A minibinder against a Streptomyces anti-sigma factor antagonist

A leucine near the end of a helix stands out in this site on an anti-sigma factor antagonist from Streptomyces. It lies among arginines and a second leucine, so that nonpolar surface and positive charge sit side by side. A neighboring helix adds serines, an asparagine and further nonpolar side chains.

Target sequence: MSTNDEQGWLRVTQTCRSGVTVITVRGEIDHDTAGPLRLALSAAGDEAVPRVVVDLSGVTFMDSSGLNTFLTAYARFSEAGGWLRLAGPQGSPLRTLRLLGMATVLRCSATVDEALAE

Starting minibinder, 92 residues: SRRDEIAELVDEVIEAYEEGGDVKDAADEIEEIIEEQFGGVPNDQIVGLEQMLKPVKKIADDEEEAKEALEMAADLFKDNLDYLVEVAEANQ

Structure prediction before any mutation:
């Protein structure tokens, strides 16, 4: 018998700024924690032309499940004529994005304000 | 199944790399699998996956980082295979 009393955590909130959905993420993104993020991105994708910024400035860890989550949303939003951009990745998330060239594909910016300025 | 066959090809590339292969060669082989199986399919997810191997080849001199990137790219591709096969068959 094993106990999983301590797991990684993820908190996802969202706001809207000038027709752009800003999803703010805090914590660790991995296979066990990514559910709320996937739900938020799925809901944002229900817009006719989704324009979404994901604020990663509060994310301390991200693995390939995070990349998969963002790549899936990126493709869906692009098909609808919208876009997905990432803001503020640092440390582990930034390293992970750069290892696989996703910082270019997903249009990473240093801040949410910069992501919105396009 | 087609998904299982493609996943096996990827697994063989990773196994060969782990037995002493070169990371650039492994990245090239995975990139070739993507192109052979999904090349020409108009889908942004396929485009994104095709681009992910280019940086892996650029970091080959840092063996630990290159190994991590290669394994992560292989996992990402395999995690998408059900979807990719479905899209490719729908666009024939």
């Amino acid at each position: 018998m094993s106990t999983n009393d301590e797991q990684g955590w993820l908190r996802v909130t969202q706001t809207c700024r000038s027709g752009v959905t800003v999803i703010t993420v805090r914590g660790e993104i991995d296979h066990d924690t990514a559910g709320p993020l996937r739900l938020a991105l799925s809901a944002a994708g229900d817009e006719a032309v989704p324009r979404v910024v994901v604020d990663l400035s509060g994310v301390t860890f991200m693995d390939s499940s995070g990349l998969n989550t963002f790549l899936t949303a990126y493709a869906r939003f692009s098909e609808a004529g919208g876009w997905l951009r990432l803001a503020g990745p640092q440390g582990s998330p930034l390293r992970t994005l750069r290892l696989l060239g996703m910082a270019t594909v997903l249009r990473c910016s240093a801040t949410v304000d910069e992501a919105l300025a396009e | 199944s087609r998904r299982d066959e493609i996943a096996e090809l990827v697994d063989e590339v990773i196994e060969a790399y782990e037995e002493g292969g070169d990371v650039k060669d492994a990245a090239d082989e995975i990139e070739e699998i993507i192109e052979e199986q999904f090349g020409g399919v108009p889908n942004d997810q396929i485009v994104g996956l095709e681009q992910m191997l280019k940086p892996v080849k650029k970091i080959a001199d840092d063996e630990e980082e290159a190994k991590e990137a290669l394994e992560m790219a292989a996992d990402l591709f395999k995690d998408n295979l059900d979807y990719l096969v479905e899209v490719a068959e729908a666009n024939q």

All structures and binding outcomes described here are computed, and none is measured.

The leucine is the target's L99, and the binder approaches it with helices 3 and 4. Helix 3 runs from the target's L71, Y74 and A75 toward L100 and G101, while helix 4 runs from the target's R95 and L99 toward S64 and N68. Each round makes its substitutions in the incumbent, the best design so far, and is judged against it.

Round 1 is P55->Q, and the predicted association with the target is strongly favored over that of the starting design. The helix 3 proline rests against the target's L99, L100 and G101. Glutamine stays against L100 and G101 and hydrogen bonds to the backbone of the target's R98. Elsewhere, binder M52 gains target L67, while binder L49 and M72 lose target L71 and T96, respectively. Proline cannot donate a hydrogen bond and tends to distort a helix, so the gain may reflect a better helix as well as the new bond. Q55 is carried forward.

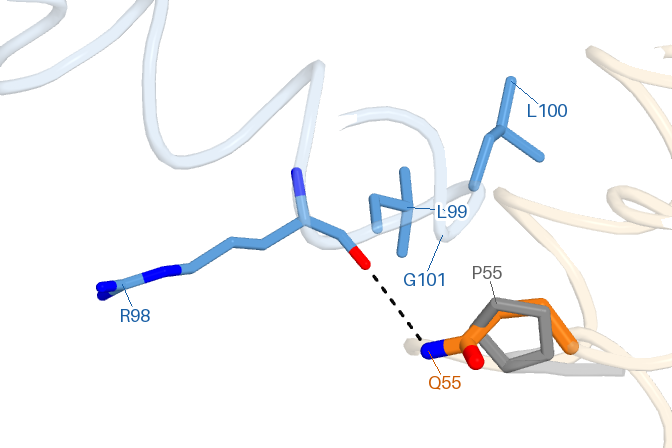
P55->Q beside target R98, L99, L100 and G101, with the old side chain in gray, the new one in orange and the target's residues in blue. These views use one predicted model apiece and draw its polar contacts as dashes; some don't hold up in repeat predictions, and the text doesn't count them.

In round 2, the G48->F variant is predicted to be a stronger binder than the incumbent. Glycine at this helix 3 position only grazes the target's L71 and M102, whereas phenylalanine lies against its L71, Y74 and V105. Covering this nonpolar patch, and perhaps steadying the helix, appears to outweigh the loss of a hydrogen bond from binder Q45 to target T72 and of the contact between binder M52 and target L67. F48 is kept.

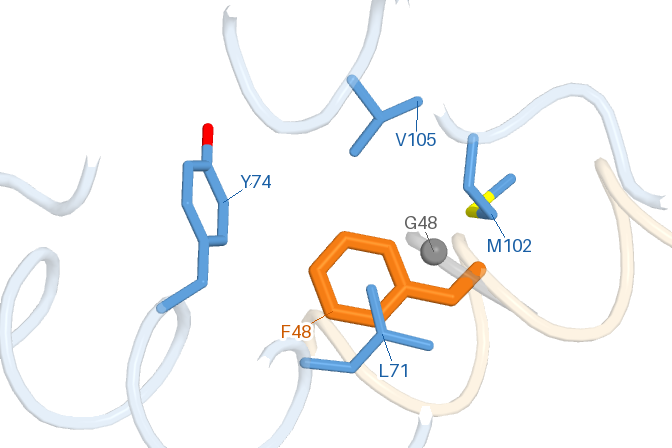
G48->F with target L71, Y74, M102 and V105.

The round 3 sequence, containing L76->I + D79->M, is computed to bind more tightly. Both positions are on helix 4. Isoleucine keeps the leucine's contacts with target S64 and N68 and adds L67. The aspartate scarcely reaches target N68, but methionine extends along S64, S65 and N68. Even polar residues offer surface for packing, and a flexible, uncharged chain may suit it, although the two substitutions cannot be credited separately. Both join the incumbent.

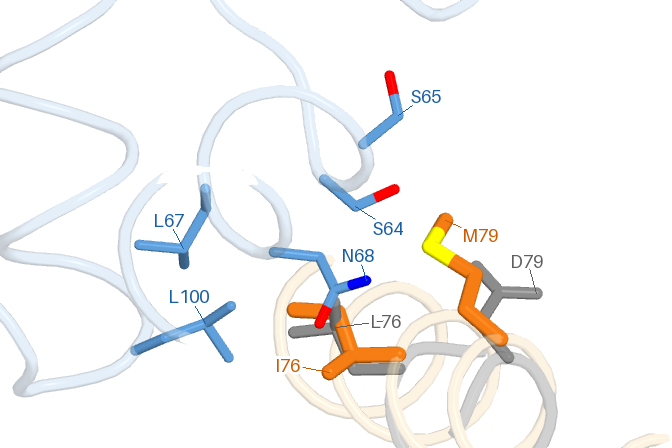
L76->I + D79->M with target S64, S65, L67, N68 and L100.

For the binder carrying A69->M in round 4, the modelled association is on par with the incumbent's. The helix 4 alanine touches target L99, and methionine reaches T96 and L100 as well. Binder Q51, I59 and E65 gain contacts with target M102, L99 and R95, respectively, but binder Q55 loses its bond to target R98 and binder E68 leaves L99. Gains and losses may cancel, and A69 stays.

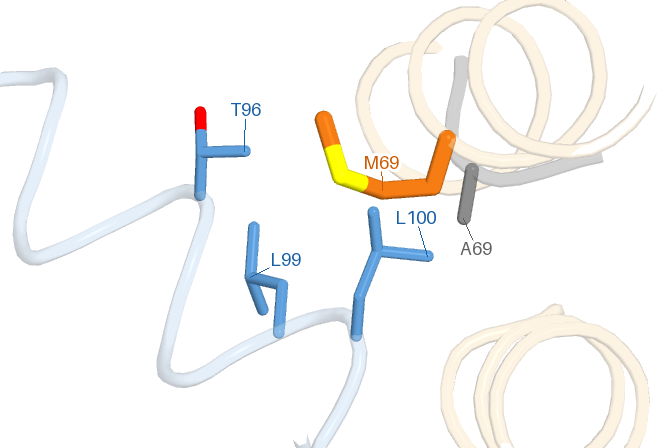
A69->M with target T96, L99 and L100.

The Q55->S + M79->G variant of round 5 is predicted to be a weaker binder than the incumbent. Serine still touches target L100 and hydrogen bonds to the backbone at L99 and G101 in place of R98. Glycine gives up the methionine's hold on target S64, S65 and N68, while binder Q51 and I59 gain target M102 and L99. Lost packing and a more flexible helix 4 are plausible causes, though the serine may contribute. Neither substitution is kept.

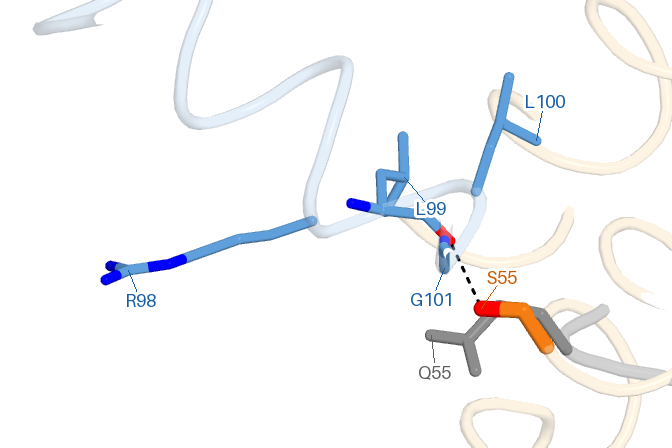
Q55->S with target R98, L99, L100 and G101.

In round 6, the sequence containing E68->Q is expected to bind with about the same tightness. On helix 4, the glutamate's salt bridge to target R95 becomes a hydrogen bond, and the contact with target L99 persists. A neutral partner seems to serve the arginine as well as a charged one. The incumbent retains E68.

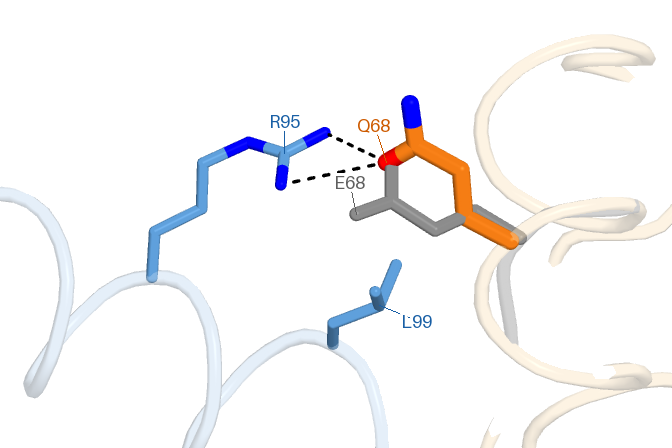
E68->Q with target R95 and L99.

With E65->D in round 7, the computed association is level with the incumbent's. In the incumbent, this helix 4 glutamate simply rests on target L99. The shorter aspartate does so too and forms a salt bridge with target R95. Such a pair may gain little over the same charges surrounded by water, and the substitution is set aside.

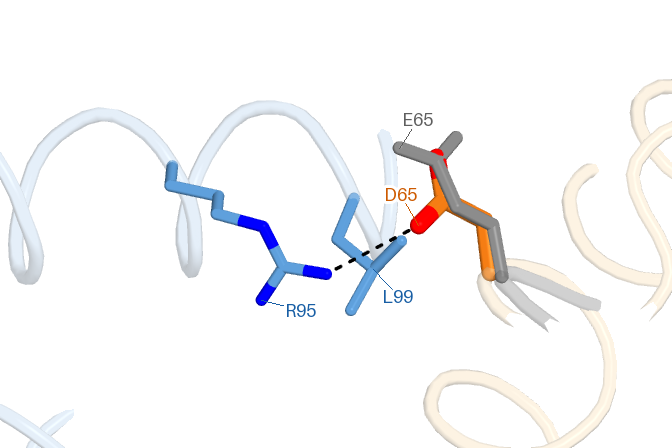
E65->D with target R95 and L99.

The Q51->G variant of round 8 is essentially no different from the incumbent in predicted binding. The helix 3 glutamine only brushes target L100, M102 and V105, and glycine keeps a faint contact with M102, so there is probably little to lose. The bond from binder Q55 to target R98 also disappears, which suggests that it does not by itself explain round 1. Q51 remains.

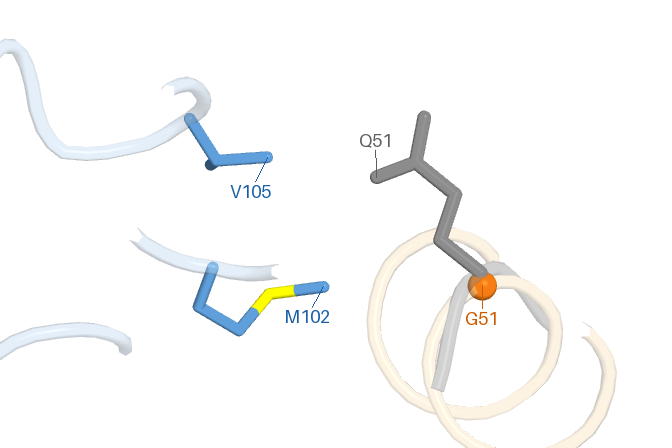
Q51->G with target M102 and V105.

The sequence containing M72->I + I76->Q, in round 9, is modelled as binding more loosely. The helix 4 methionine spans target D63, S64 and L100, whereas isoleucine reaches only L100. Glutamine at 76 stays against target L67 and N68 and hydrogen bonds to both the side chain and the backbone of S64, while binder Q55 loses its bond to target R98. The shorter reach at 72 or the cost of taking an amide out of water at 76 could each account for the decline. The incumbent stands.

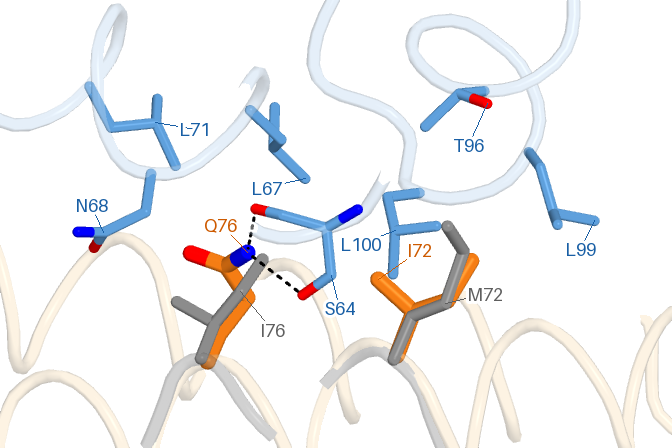
M72->I + I76->Q with target S64, L67, N68, L71, T96, L99 and L100.

For the binder carrying E65->A in round 10, the predicted association roughly matches the incumbent's. Alanine all but withdraws from target L99, on which the glutamate rests. Together with round 7, this implies that neither charge nor length matters much at binder position 65, which stays as glutamate.

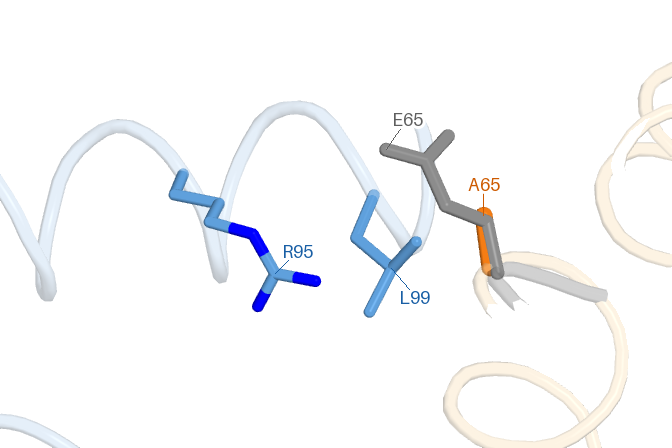
E65->A with target R95 and L99.

In round 11, the D44->M + F48->Y variant is computed to be about as strong a binder as the incumbent. On helix 3, methionine makes less contact with target A75 than the aspartate does, and tyrosine covers target L71, Y74 and V105 just as phenylalanine does. The patch apparently tolerates a hydroxyl on the ring, unless the two substitutions offset each other. Neither is adopted.

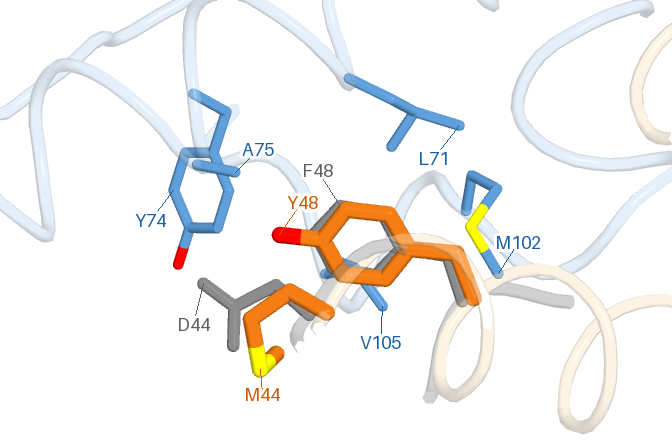
D44->M + F48->Y with target L71, Y74, A75, M102 and V105.

The round 12 sequence, containing A69->G, is predicted to bind with much the same tightness. The alanine's contact with target L99 dwindles to a light touch on L99 and L100, and binder Q55 lets go of target R98. Since glycine, alanine and methionine fare alike, side-chain size seems unimportant here. A69 is retained.

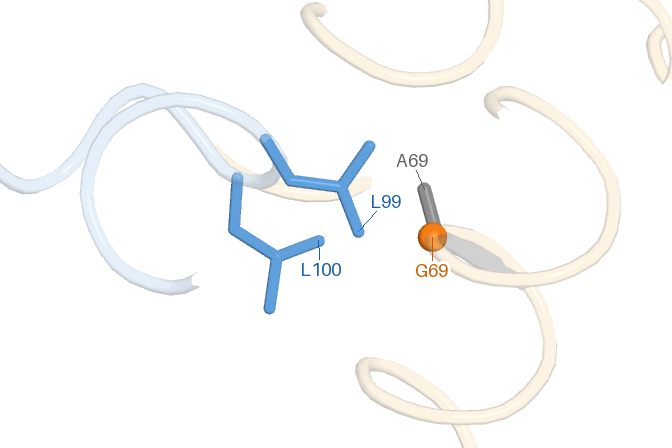
A69->G with target L99 and L100.

With A73->S in round 13, the modelled association is on par with the incumbent's. Both alanine and serine sit on helix 4 almost out of reach of target L100, so the added hydroxyl presumably has little to engage or disturb. The incumbent is unchanged.

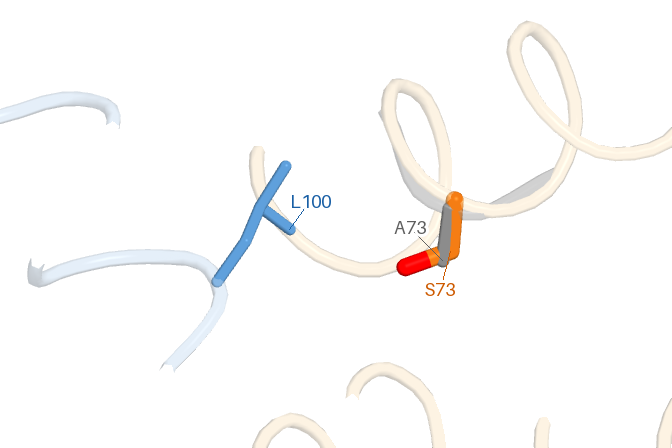
A73->S with target L100.

The E68->L + A73->I variant of round 14 shows no clear difference from the incumbent in computed binding. Leucine keeps the contact with target L99 but forfeits the salt bridge to R95, while isoleucine closes the gap to target L100. A gain may balance a loss, or both may be minor. The pair is not carried forward.

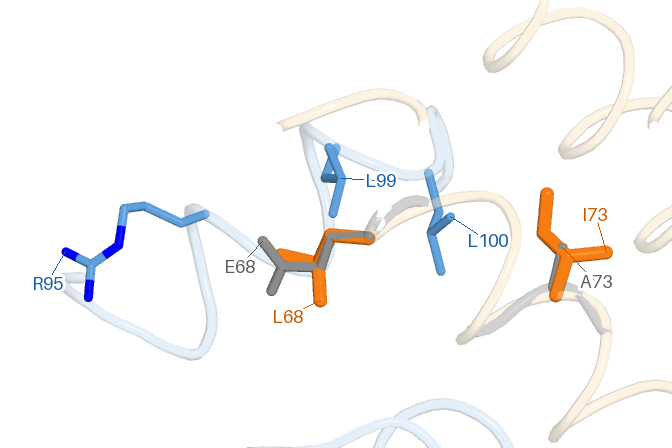
E68->L + A73->I with target R95, L99 and L100.

In round 15, the sequence containing M52->L + I76->T is predicted to bind far more loosely. Leucine on helix 3 touches target L100 and M102, as the methionine does. Threonine, however, keeps only target N68 and loses S64 and L67, and the hydrogen bond from binder Q55 shifts along the target backbone from R98 to L99. The contacts point toward the smaller, more polar residue at 76, in keeping with round 9, but a poorer fit of the branched leucine cannot be excluded. Both substitutions are dropped.

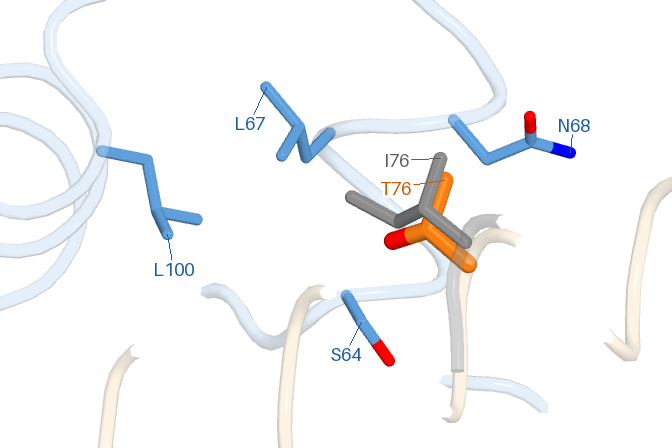
I76->T with target S64, L67, N68 and L100.

For the binder carrying F48->R in round 16, the expected association is comparable to the incumbent's. Arginine keeps target V105 but leaves L71 and Y74. Binder Q45 regains its hydrogen bond to target T72, and binder Q55 loses its bond to target R98. The restored bond may compensate for the ring, or the benefit at 48 may come largely from replacing glycine with a substantial side chain. F48 stays.

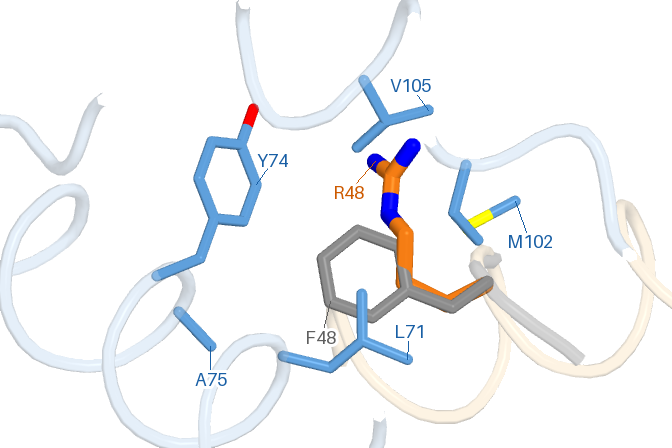
F48->R with target L71, Y74, A75, M102 and V105.

The best design overall is the incumbent from round 3, which carries G48->F + P55->Q + L76->I + D79->M. Its predicted binding is far better than that of the starting design, and its interface is modelled with confidence.

Final sequence: SRRDEIAELVDEVIEAYEEGGDVKDAADEIEEIIEEQFGGVPNDQIVFLEQMLKQVKKIADDEEEAKEALEMAADIFKMNLDYLVEVAEANQ

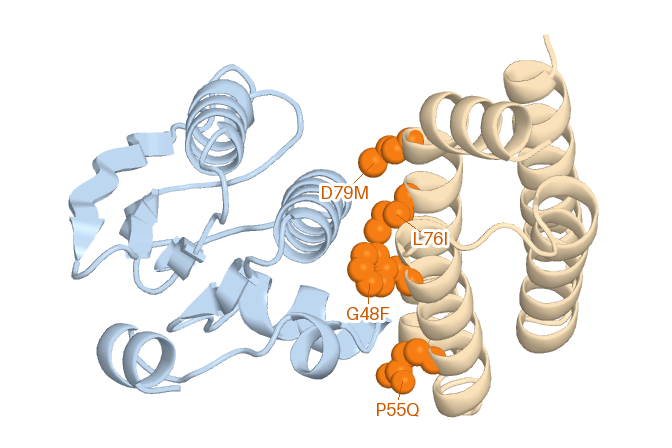
The whole final complex, with the target in pale blue, the binder in pale orange and the side chains that differ from the start as orange spheres.

The predictions favor a binder that packs along both target helices. On binder helix 3, they favor a large side chain at 48, facing target L71, Y74 and V105, although it need not be aromatic. Glutamine is much preferred to proline at 55, where the target's backbone offers hydrogen-bond partners, and binder M52 covers target L100 and M102. On helix 4, the favored combination is nonpolar, with methionine at 72, isoleucine at 76 and methionine at 79 lying along the target from D63 to N68. Binder N80 hydrogen bonds to target N68, but its importance is untested.

Binder positions 51, 65, 68, 69 and 73 tolerate the substitutions tried, and charge pairing with target R95 brings no clear predicted advantage. The features to avoid are glycine at 48 and proline at 55 and, less certainly because the evidence comes from paired substitutions, a polar residue at 76 or a shorter side chain in place of the methionines at 52, 72 and 79.